The starting design is an antibody Fv directed at a bacterial zinc-binding protein.

Target sequence: MLDAICLQPCLGINDNLTTIGRQACYAAHLRLGPDKSHLGCAPALYAEVEEDVDFVRNDWVIAVESCEKECANHLVEEKKGQVHATVRVDQFLQQAGFDVPSLPREHAPLTHPAVVAVADEIVRVAGELAGREAP

Starting design: VH: EVQLQQSGPELVKPGASVKISCKASGYTFTLFKIHWVKQSHGKSLEWVGYTNTYNGYTGYNQKFKSKATLTLDNSSRTAYMELRSLTSEDSAVYYCVRLNRSRSPEASYYWGQGTTLTVSS VL: DIKMTQSPSSMYASLGERVTITCKASQGISDELSWFQQKPGKSPKTLIYRASQLADGVPSRFSGSGSGQDYSLTISSLEYEDMGIYYCLQDYSDPDTFGAGTKLELK

Computed backbone of the complex, before any changes:
């Protein structure tokens, strides 16, 4: 059985970078497909829901972080999971030349240019992990 | 091929410290945690703790928290376990182990060859 | 801590015999169980991971089964090289814990 990709976002609320990151995870999930990817649910993982614990322990895990605190990395570690790659939305968008303060805070469509850019990076990282599956 | 190469046997006096190394090869070092296991003569295996090679986090069995310090050097793909304030109770074979795997066929656990520690006055 | 109760502690068996070793966890461990073989003077070798998955290079006479709290390792037809000590390990909850081992000896 090929490994799936677990997309584990920082689910902070009322913040533009977390809004973009969350929406990018949804867009990346749609592109990868439900057979190849899972969306991580931070509250379910905290509560040790068996399915969500299984995702972080047995999938390739991409943490999608909005800031240097990297809360998703910490939660996965606390639940005995393994993060295999991290997408820093803050650093990525800044390096890509987005005007971060002007990004939408409460809602962004999946077609928003910042969402698409982060989703592209998530998909690229997923492909990189799949290529390293058999060393 | 996956390999975990441990440092050689140690003979030390009580009260000293020792640092055991575990050099990994044959895989992407940051993708898998390195665990440490103690095997005392005539006793079962005991988990000491781990280092997450991706982010540097460490976790310890509470029994070993005051005894062991786990560190790593990503540039040399090497994990370390330092044992301090040694007593005869610390004499054992210590293994590093690559654990924490997904459903992938690569989810096998790989063991180092072991490092024998003898604490003798 | 999750206690792993491994049985039997030792056993004798004949070549070609079917051998079964069991581990019982003190709580459910969601198939996060591995089996290891250790020969005298050697490091452990992984046989089974995730309760039932055969590790690379391990002969097909080895199999693992079980779920929840109850797990088994089976050798379908014992061979001379199968002598040694067998351990189970749960890595579901910290600290990881091992069974006490089963020493397998030829009659």
């Amino acid at each position: 059985m090929l490994d799936a990709i677990c997309l584990q976002p920082c689910l902070g609320i009322n913040d533009n970078l977390t809004t973009i990151g969350r929406q990018a995870c949804y867009a990346a999930h749609l592109r990868l497909g439900p057979d190849k990817s899972h969306l991580g649910c931070a509250p379910a993982l905290y509560a040790e829901v068996e399915e969500d614990v299984d995702f972080v322990r047995n999938d390739w895990v991409i943490a999608v972080e909005s800031c240097e605190k990297e809360c998703a990395n910490h939660l996965v570690e606390e639940k005995k999971g393994q993060v295999h790659a991290t997408v820093r939305v803050d650093q990525f968008l800044q390096q890509a030349g987005f005007d971060v303060p002007s990004l939408p805070r409460e809602h962004a469509p999946l077609t928003h240019p910042a969402v698409v850019a982060v989703a592209d990076e998530i998909v690229r990282v997923a492909g990189e992990l799949a290529g390293r599956e058999a060393p | 091929e996956v390999q975990l190469q441990q440092s050689g046997p140690e003979l030390v006096k009580p009260g000293a410290s020792v640092k055991i190394s575990c050099k990994a090869s044959g895989y992407t070092f940051t993708l898998f945690k390195i665990h440490w296991v103690k095997q005392s003569h005539g006793k079962s295996l005991e988990w000491v703790g781990y280092t997450n090679t991706y982010n540097g986090y460490t976790g310890y069995n509470q029994k070993f928290k005051s005894k062991a310090t786990l560190t790593l050097d990503n540039s040399s793909r090497t994990a370390y376990m330092e044992l301090r304030s040694l007593t005869s109770e610390d004499s054992a074979v210590y293994y590093c182990v690559r654990l924490n795997r997904s459903r992938s066929p690569e989810a096998s656990y790989y063991w180092g060859q072991g490092t024998t520690l003898t604490v003798s006055s | 801590d999750i206690k792993m109760t491994q049985s039997p502690s030792s056993m004798y068996a004949s070549l070609g015999e079917r051998v079964t070793i069991t581990c019982k966890a003190s709580q459910g461990i969601s198939d996060e169980l591995s089996w290891f073989q250790q020969k005298p003077g050697k490091s452990p070798k992984t046989l089974i991971y995730r309760a039932s998955q055969l590790a690379d290079g391990v002969p097909s006479r080895f199999s693992g089964s079980g779920s929840g709290q109850d797990y088994s390792l089976t050798i379908s037809s014992l061979e001379y090289e199968d002598m040694g000590i067998y351990y189970c390990l749960q890595d579901y909850s910290d600290p990881d814990t091992f069974g006490a081992g089963t020493k397998l000896e030829l009659k």

All structures and binding effects are evaluated in silico, not measured. Numbering is sequential along each chain; binder residues are labelled heavy or light, and unlabelled residues belong to the target.

Heavy K33, Y50, N52 and Y57 surround target E77 on a helix, while heavy Y54 lies along target residues V83 to T86. Heavy CDR3 reaches the acidic D3, D54 and D59. Light R50 engages D54 and N58, and light D94 and D96 form salt bridges with target K80.

## Variant 1

Two heavy substitutions are made: S to G at position 102 and E to P at position 106. The serine hydrogen-bonds to D3, and the glutamate rests against E133 and A134. The predicted interaction with the target is strengthened, and this variant becomes the running best.

Both new residues only graze the target, but heavy S104 now meets D3 and D59 and forms a backbone hydrogen bond with N58. Light R50 loses its bridge to D54. Glycine's flexibility may let the loop settle differently, although neither substitution is tested alone.

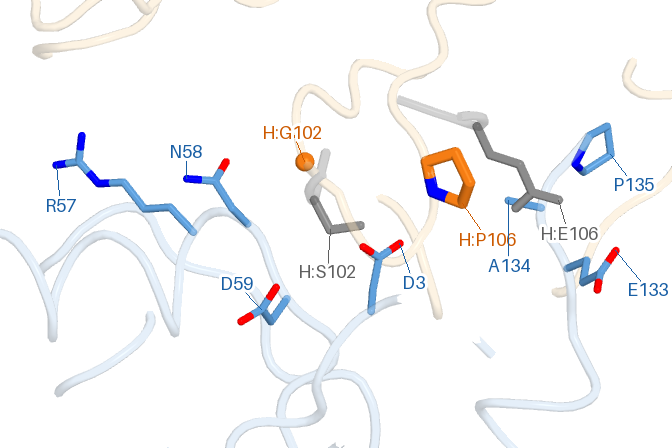
Heavy S to G at position 102 and E to P at position 106, with old side chains gray, new ones orange, and target residues including D3, N58 and A134 blue. Dashes in these pictures mark polar contacts in a single prediction; the text goes by what most predictions agree on, which may be fewer bonds.

## Variant 2

Heavy P to E at position 106 accompanies light E to Y at position 32. The outgoing residues only brush A134 and N58, respectively. Against the running best, computed binding is better, and both substitutions are kept.

Light Y32 hydrogen-bonds to D54 and N58 and lies against R57, whereas heavy E106 scarcely reaches E133. The tyrosine is the likelier contributor, since it replaces a negative charge near D54 with a hydrogen-bond donor and a ring suited to packing against arginine.

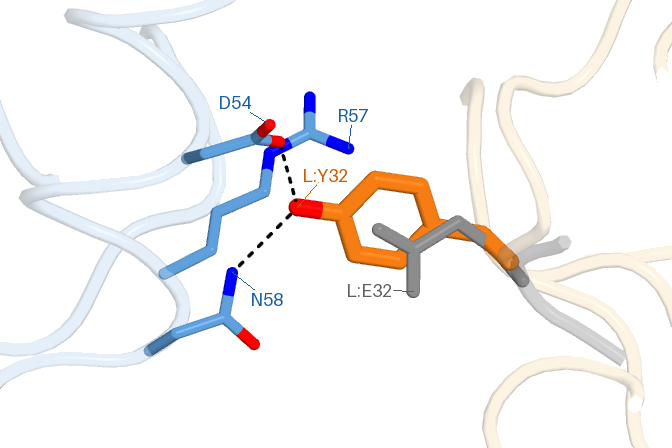
Light E to Y at position 32, with target D54, R57 and N58.

## Variant 3

The heavy chain takes T to D at position 28, T to P at position 53 and N to G at position 100; the light chain takes D to N at position 31. Only heavy T28 has even a marginal contact, with R132. Predicted affinity improves, and all four carry forward.

Heavy D28 forms a salt bridge with R132, and heavy N55 gains a hydrogen bond to E77. The other three new residues make no stable target contact but may alter loop shape or local charge, so the bridge cannot be given the credit.

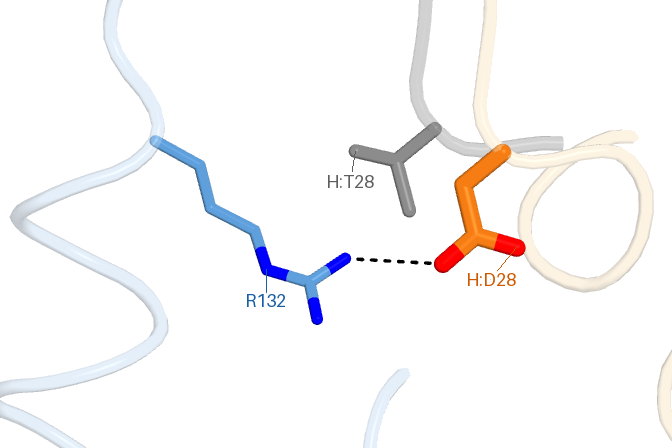
Heavy T to D at position 28, with target R132.

## Variant 4

Y to T is introduced at heavy positions 50 and 54. The first tyrosine contacts and hydrogen-bonds to E77; the second covers V83 and H84 and hydrogen-bonds to T86. Built from the running best, this variant is predicted to be the weaker binder and is dropped.

Heavy T50 loses E77, while heavy T54 retains V83 and H84 but loses the T86 bonds. Threonine also carries a hydroxyl, but is probably too short to deliver it to these partners.

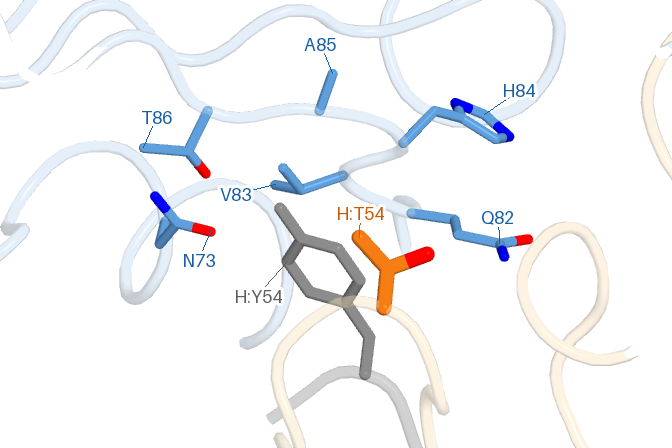
Heavy Y to T at position 54, with target V83, H84 and T86.

## Variant 5

This variant combines heavy G to N at position 26, L to H at position 31 and Y to I at position 50 with light D to N at position 91. Heavy G26 has no stable contact, heavy L31 touches H84 and R132, heavy Y50 bonds to E77, and light D91 grazes R57 and K80. The prediction reads as a loss for binding, and the running best stands.

Heavy H31 sits against W60 and H84, the light N91 backbone bonds to R57, and heavy N26 stays unengaged. Heavy I50 loses E77, and light Y32 and R50 both lose hydrogen bonds to target N58. Removal of heavy Y50, shared with variant 4, is a plausible cause.

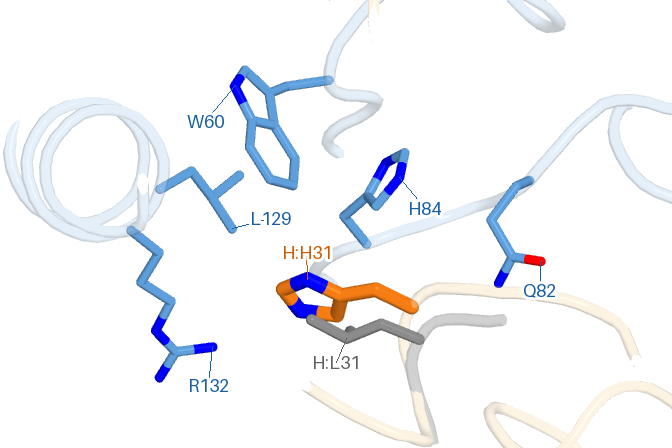
Heavy L to H at position 31, with target W60, H84 and R132.

## Variant 6

The substitutions are heavy D to W at position 28, N to V at position 52 and R to Y at position 103, plus light D to T at position 94. The asparagine hydrogen-bonds to E77, and the three charged residues pair with R132, D59 and K80, respectively. The model marks this set a loser for binding by a large margin, and it is discarded.

The three new heavy residues make only glancing contacts, and light T94 holds K80 by a hydrogen bond alone. Removing several polar pairings together probably explains the size of the loss.

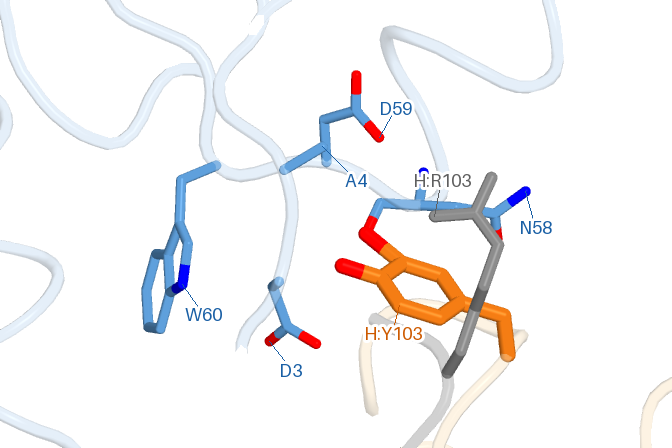
Heavy R to Y at position 103, with target D3, N58 and D59.

## Variant 7

The heavy chain receives D to G at position 28 and L to F at position 99. The aspartate pairs with R132; the leucine has no lasting target contact. The modelled interaction is strengthened, making this the running best.

Neither new residue engages the target, though heavy R101 gains a hydrogen bond to H84. The contacts do not readily explain the gain, but the R132 bridge appears dispensable here.

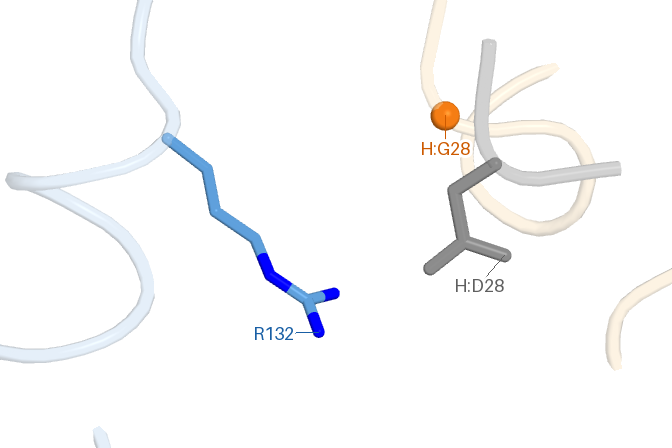
Heavy D to G at position 28, with target R132.

## Variant 8

Heavy G to S at position 102 is paired with light S to L at position 93. The glycine skims D3, R57 and N58, and light S93 skims K80. Relative to the running best, computed binding is worse, so neither is retained.

Both replacements remain at the margin of contact, and heavy R103 loses its backbone hydrogen bond to D3. Together with variant 1, this suggests that the loop prefers glycine, though the leucine may share responsibility.

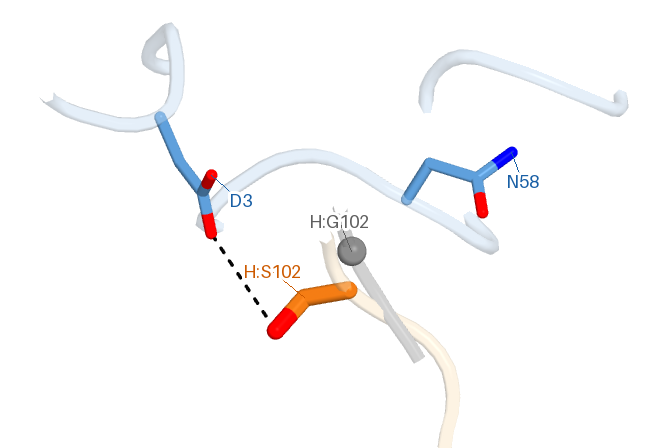
Heavy G to S at position 102, with target D3 and N58.

## Variant 9

Heavy K to R at position 33 joins light Y to E at position 32. The lysine pairs with E77 and bonds to the G81 backbone; the tyrosine engages D54, R57 and N58. Predicted affinity is sharply reduced, and the variant is set aside.

Heavy R33 preserves both lysine contacts. Light E32 bridges to R57 but gives up the D54 and N58 bonds, while heavy R101 leaves H84 and approaches the like-charged R57 and K80. Loss of the tyrosine is the more likely cause, consistent with variant 2.

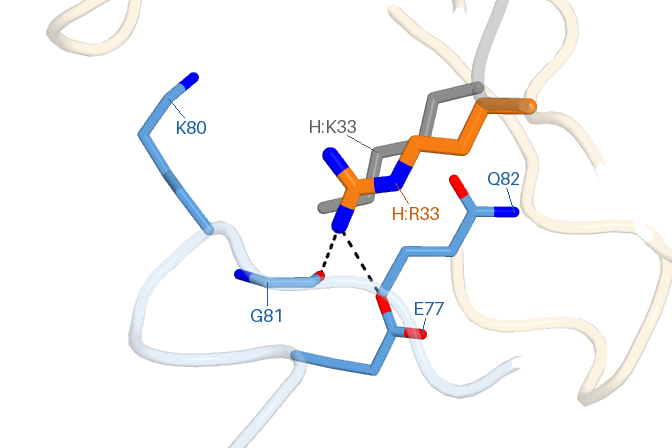
Heavy K to R at position 33, with target E77, K80, G81 and Q82.

## Variant 10

Heavy K to Q at position 33 is combined with light R to N at position 50. The outgoing residues form salt bridges with E77 and D54, respectively. Derived from the running best, this variant is expected to be a much weaker binder and is not kept.

Heavy Q33 rests against Q82, and light N50 has no stable contact. Withdrawing two positive charges from acidic partners may be costly, but this comparison cannot apportion the loss.

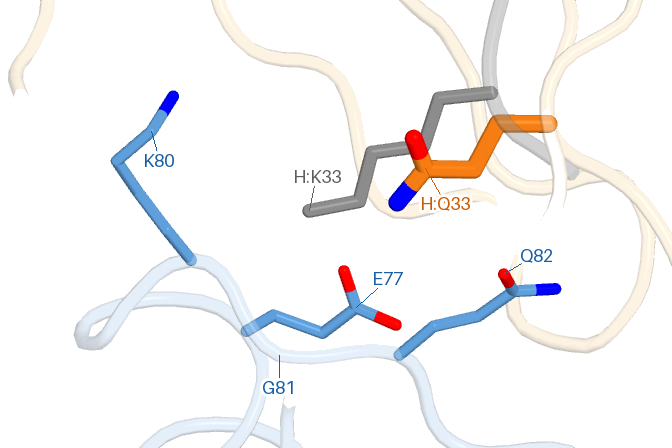
Heavy K to Q at position 33, with target E77, K80, G81 and Q82.

## Variant 11

The heavy chain takes T to S at position 30 and Y to E at position 54. The threonine backbone bonds to Q82, and the tyrosine spans V83 to T86. In the model this amounts to a loss for binding, and both are dropped.

Heavy S30 keeps its bond and adds one to R132. Heavy E54 bridges to R132 and touches Q82 and H84, but abandons V83, A85 and T86. A new charge pair apparently does not replace a ring lying along the strand.

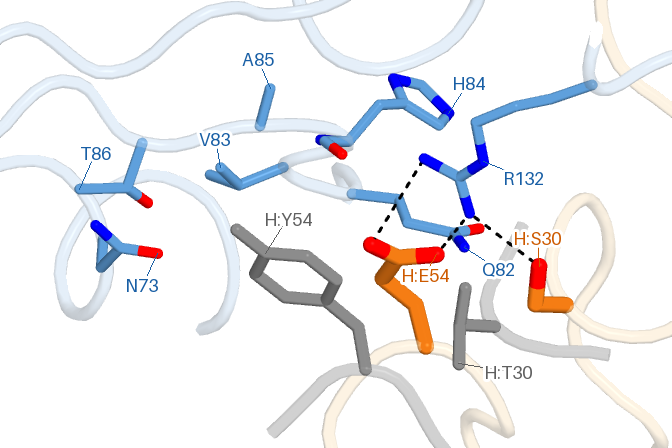
Heavy Y to E at position 54 and T to S at position 30, with target Q82 to T86 and R132.

## Variant 12

Four heavy substitutions are made: G to D at position 28, K to Q at position 33, Y to H at position 54 and E to K at position 106. The outgoing lysine holds E77 and G81, the tyrosine covers V83 to T86, and the other two lack stable contacts. The set is a predicted winner for binding and becomes the running best.

Heavy D28 regains R132, and heavy K106 pairs with D3 while lying against W60. Heavy H54 keeps the tyrosine's contacts and adds packing with T86, suggesting that a smaller polar ring fits well. Heavy Q33 trades the E77 bridge for contact with Q82. Its acceptance here points toward the light substitution as the problem in variant 10, though compensation is possible.

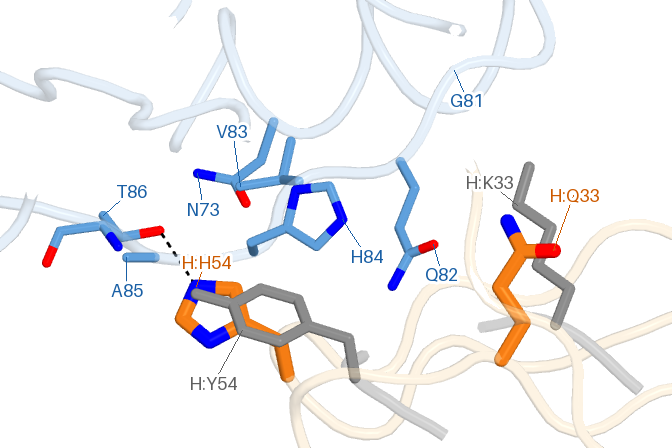
Heavy Y to H at position 54 and K to Q at position 33, with target N73 and G81 to T86.

## Variant 13

Four starting residues return: heavy D to T at position 28, H to Y at position 54 and G to N at position 100, and light N to D at position 31. Beforehand, heavy D28 pairs with R132, heavy H54 covers V83 to T86, heavy G100 grazes Q82, and light N31 is unengaged. The predicted interaction is greatly weakened, and the running best is unchanged.

Heavy T28 loses the bridge and heavy Y54 loses one T86 bond, while heavy N100 gains a bond to H84. These modest shifts do not fully explain so large a loss; loop strain or added negative charge on the light chain may contribute.

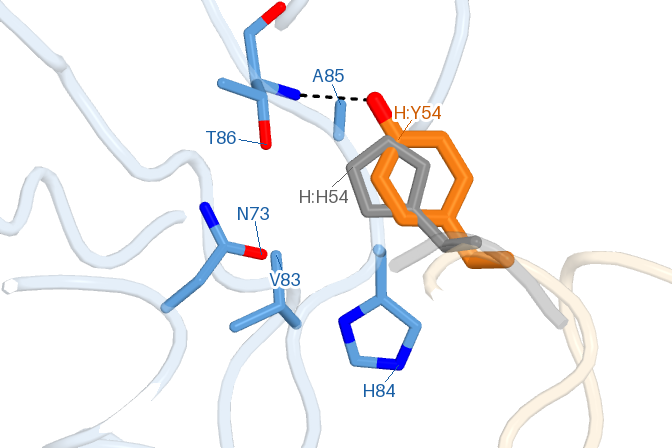
Heavy H to Y at position 54, with target N73 and V83 to T86.

## Variant 14

Heavy D to T at position 28 and K to E at position 106 accompany light I to V at position 29 and Q to N at position 53. The aspartate pairs with R132, the lysine contacts D3 and W60, and neither light residue steadily touches the target. Compared with the running best, computed binding is about equivalent, so nothing is adopted.

Heavy T28 bonds to the R132 backbone and touches A134, heavy E106 takes over the R132 bridge, and the light positions stay unengaged. The new contacts plausibly offset those lost.

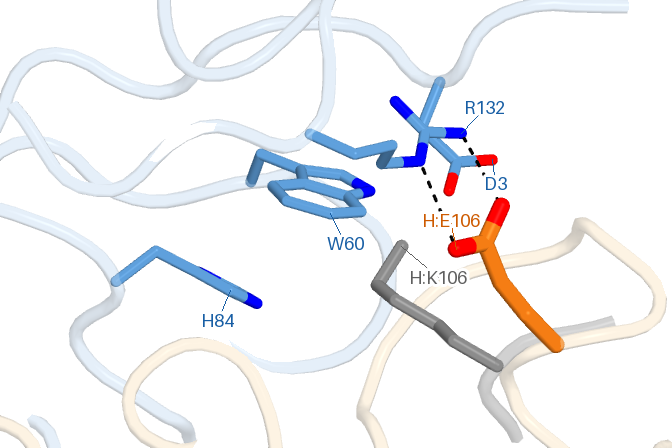
Heavy K to E at position 106, with target D3, W60, H84 and R132.

## Final design and target preferences

Variant 12 is the overall best, with predicted binding far better than that of the starting design.

Final design: VH: EVQLQQSGPELVKPGASVKISCKASGYDFTLFQIHWVKQSHGKSLEWVGYTNPHNGYTGYNQKFKSKATLTLDNSSRTAYMELRSLTSEDSAVYYCVRFGRGRSPKASYYWGQGTTLTVSS VL: DIKMTQSPSSMYASLGERVTITCKASQGISNYLSWFQQKPGKSPKTLIYRASQLADGVPSRFSGSGSGQDYSLTISSLEYEDMGIYYCLQDYSDPDTFGAGTKLELK

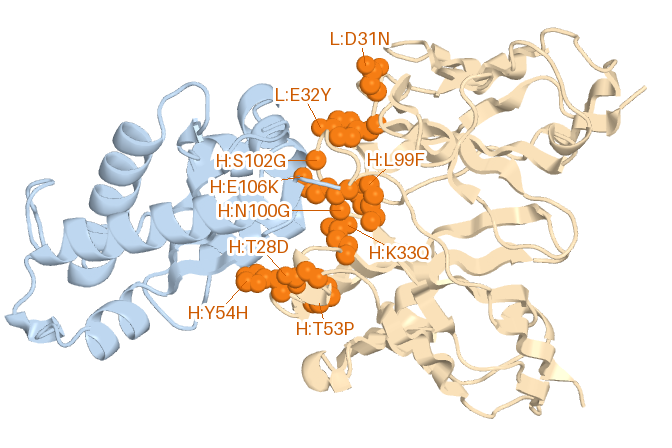
The whole final complex, with the target pale blue, the binder pale orange and side chains that differ from the start as orange spheres.

Because every variant changes several residues, individual preferences are inferred. The predictions favor hydrogen-bonding rings at three sites: tyrosine at heavy 50 for E77, tyrosine at light 32 for R57 and N58, and histidine, perhaps ahead of tyrosine, at heavy 54 for V83 to T86. They also favor keeping heavy N52 beside E77, arginines at light 50 and heavy 103 near the acidic surroundings of N58, and aspartates at light 94 and 96 opposite K80. Glycines at heavy 100 and 102 and asparagine at light 31 accompany the better designs, while heavy 28, 33 and 106 accept more than one kind of side chain.

The predictions disfavor non-aromatic replacements at the three ring sites, even when a glutamate gains a salt bridge there, and the removal of several charge pairs without replacement contacts.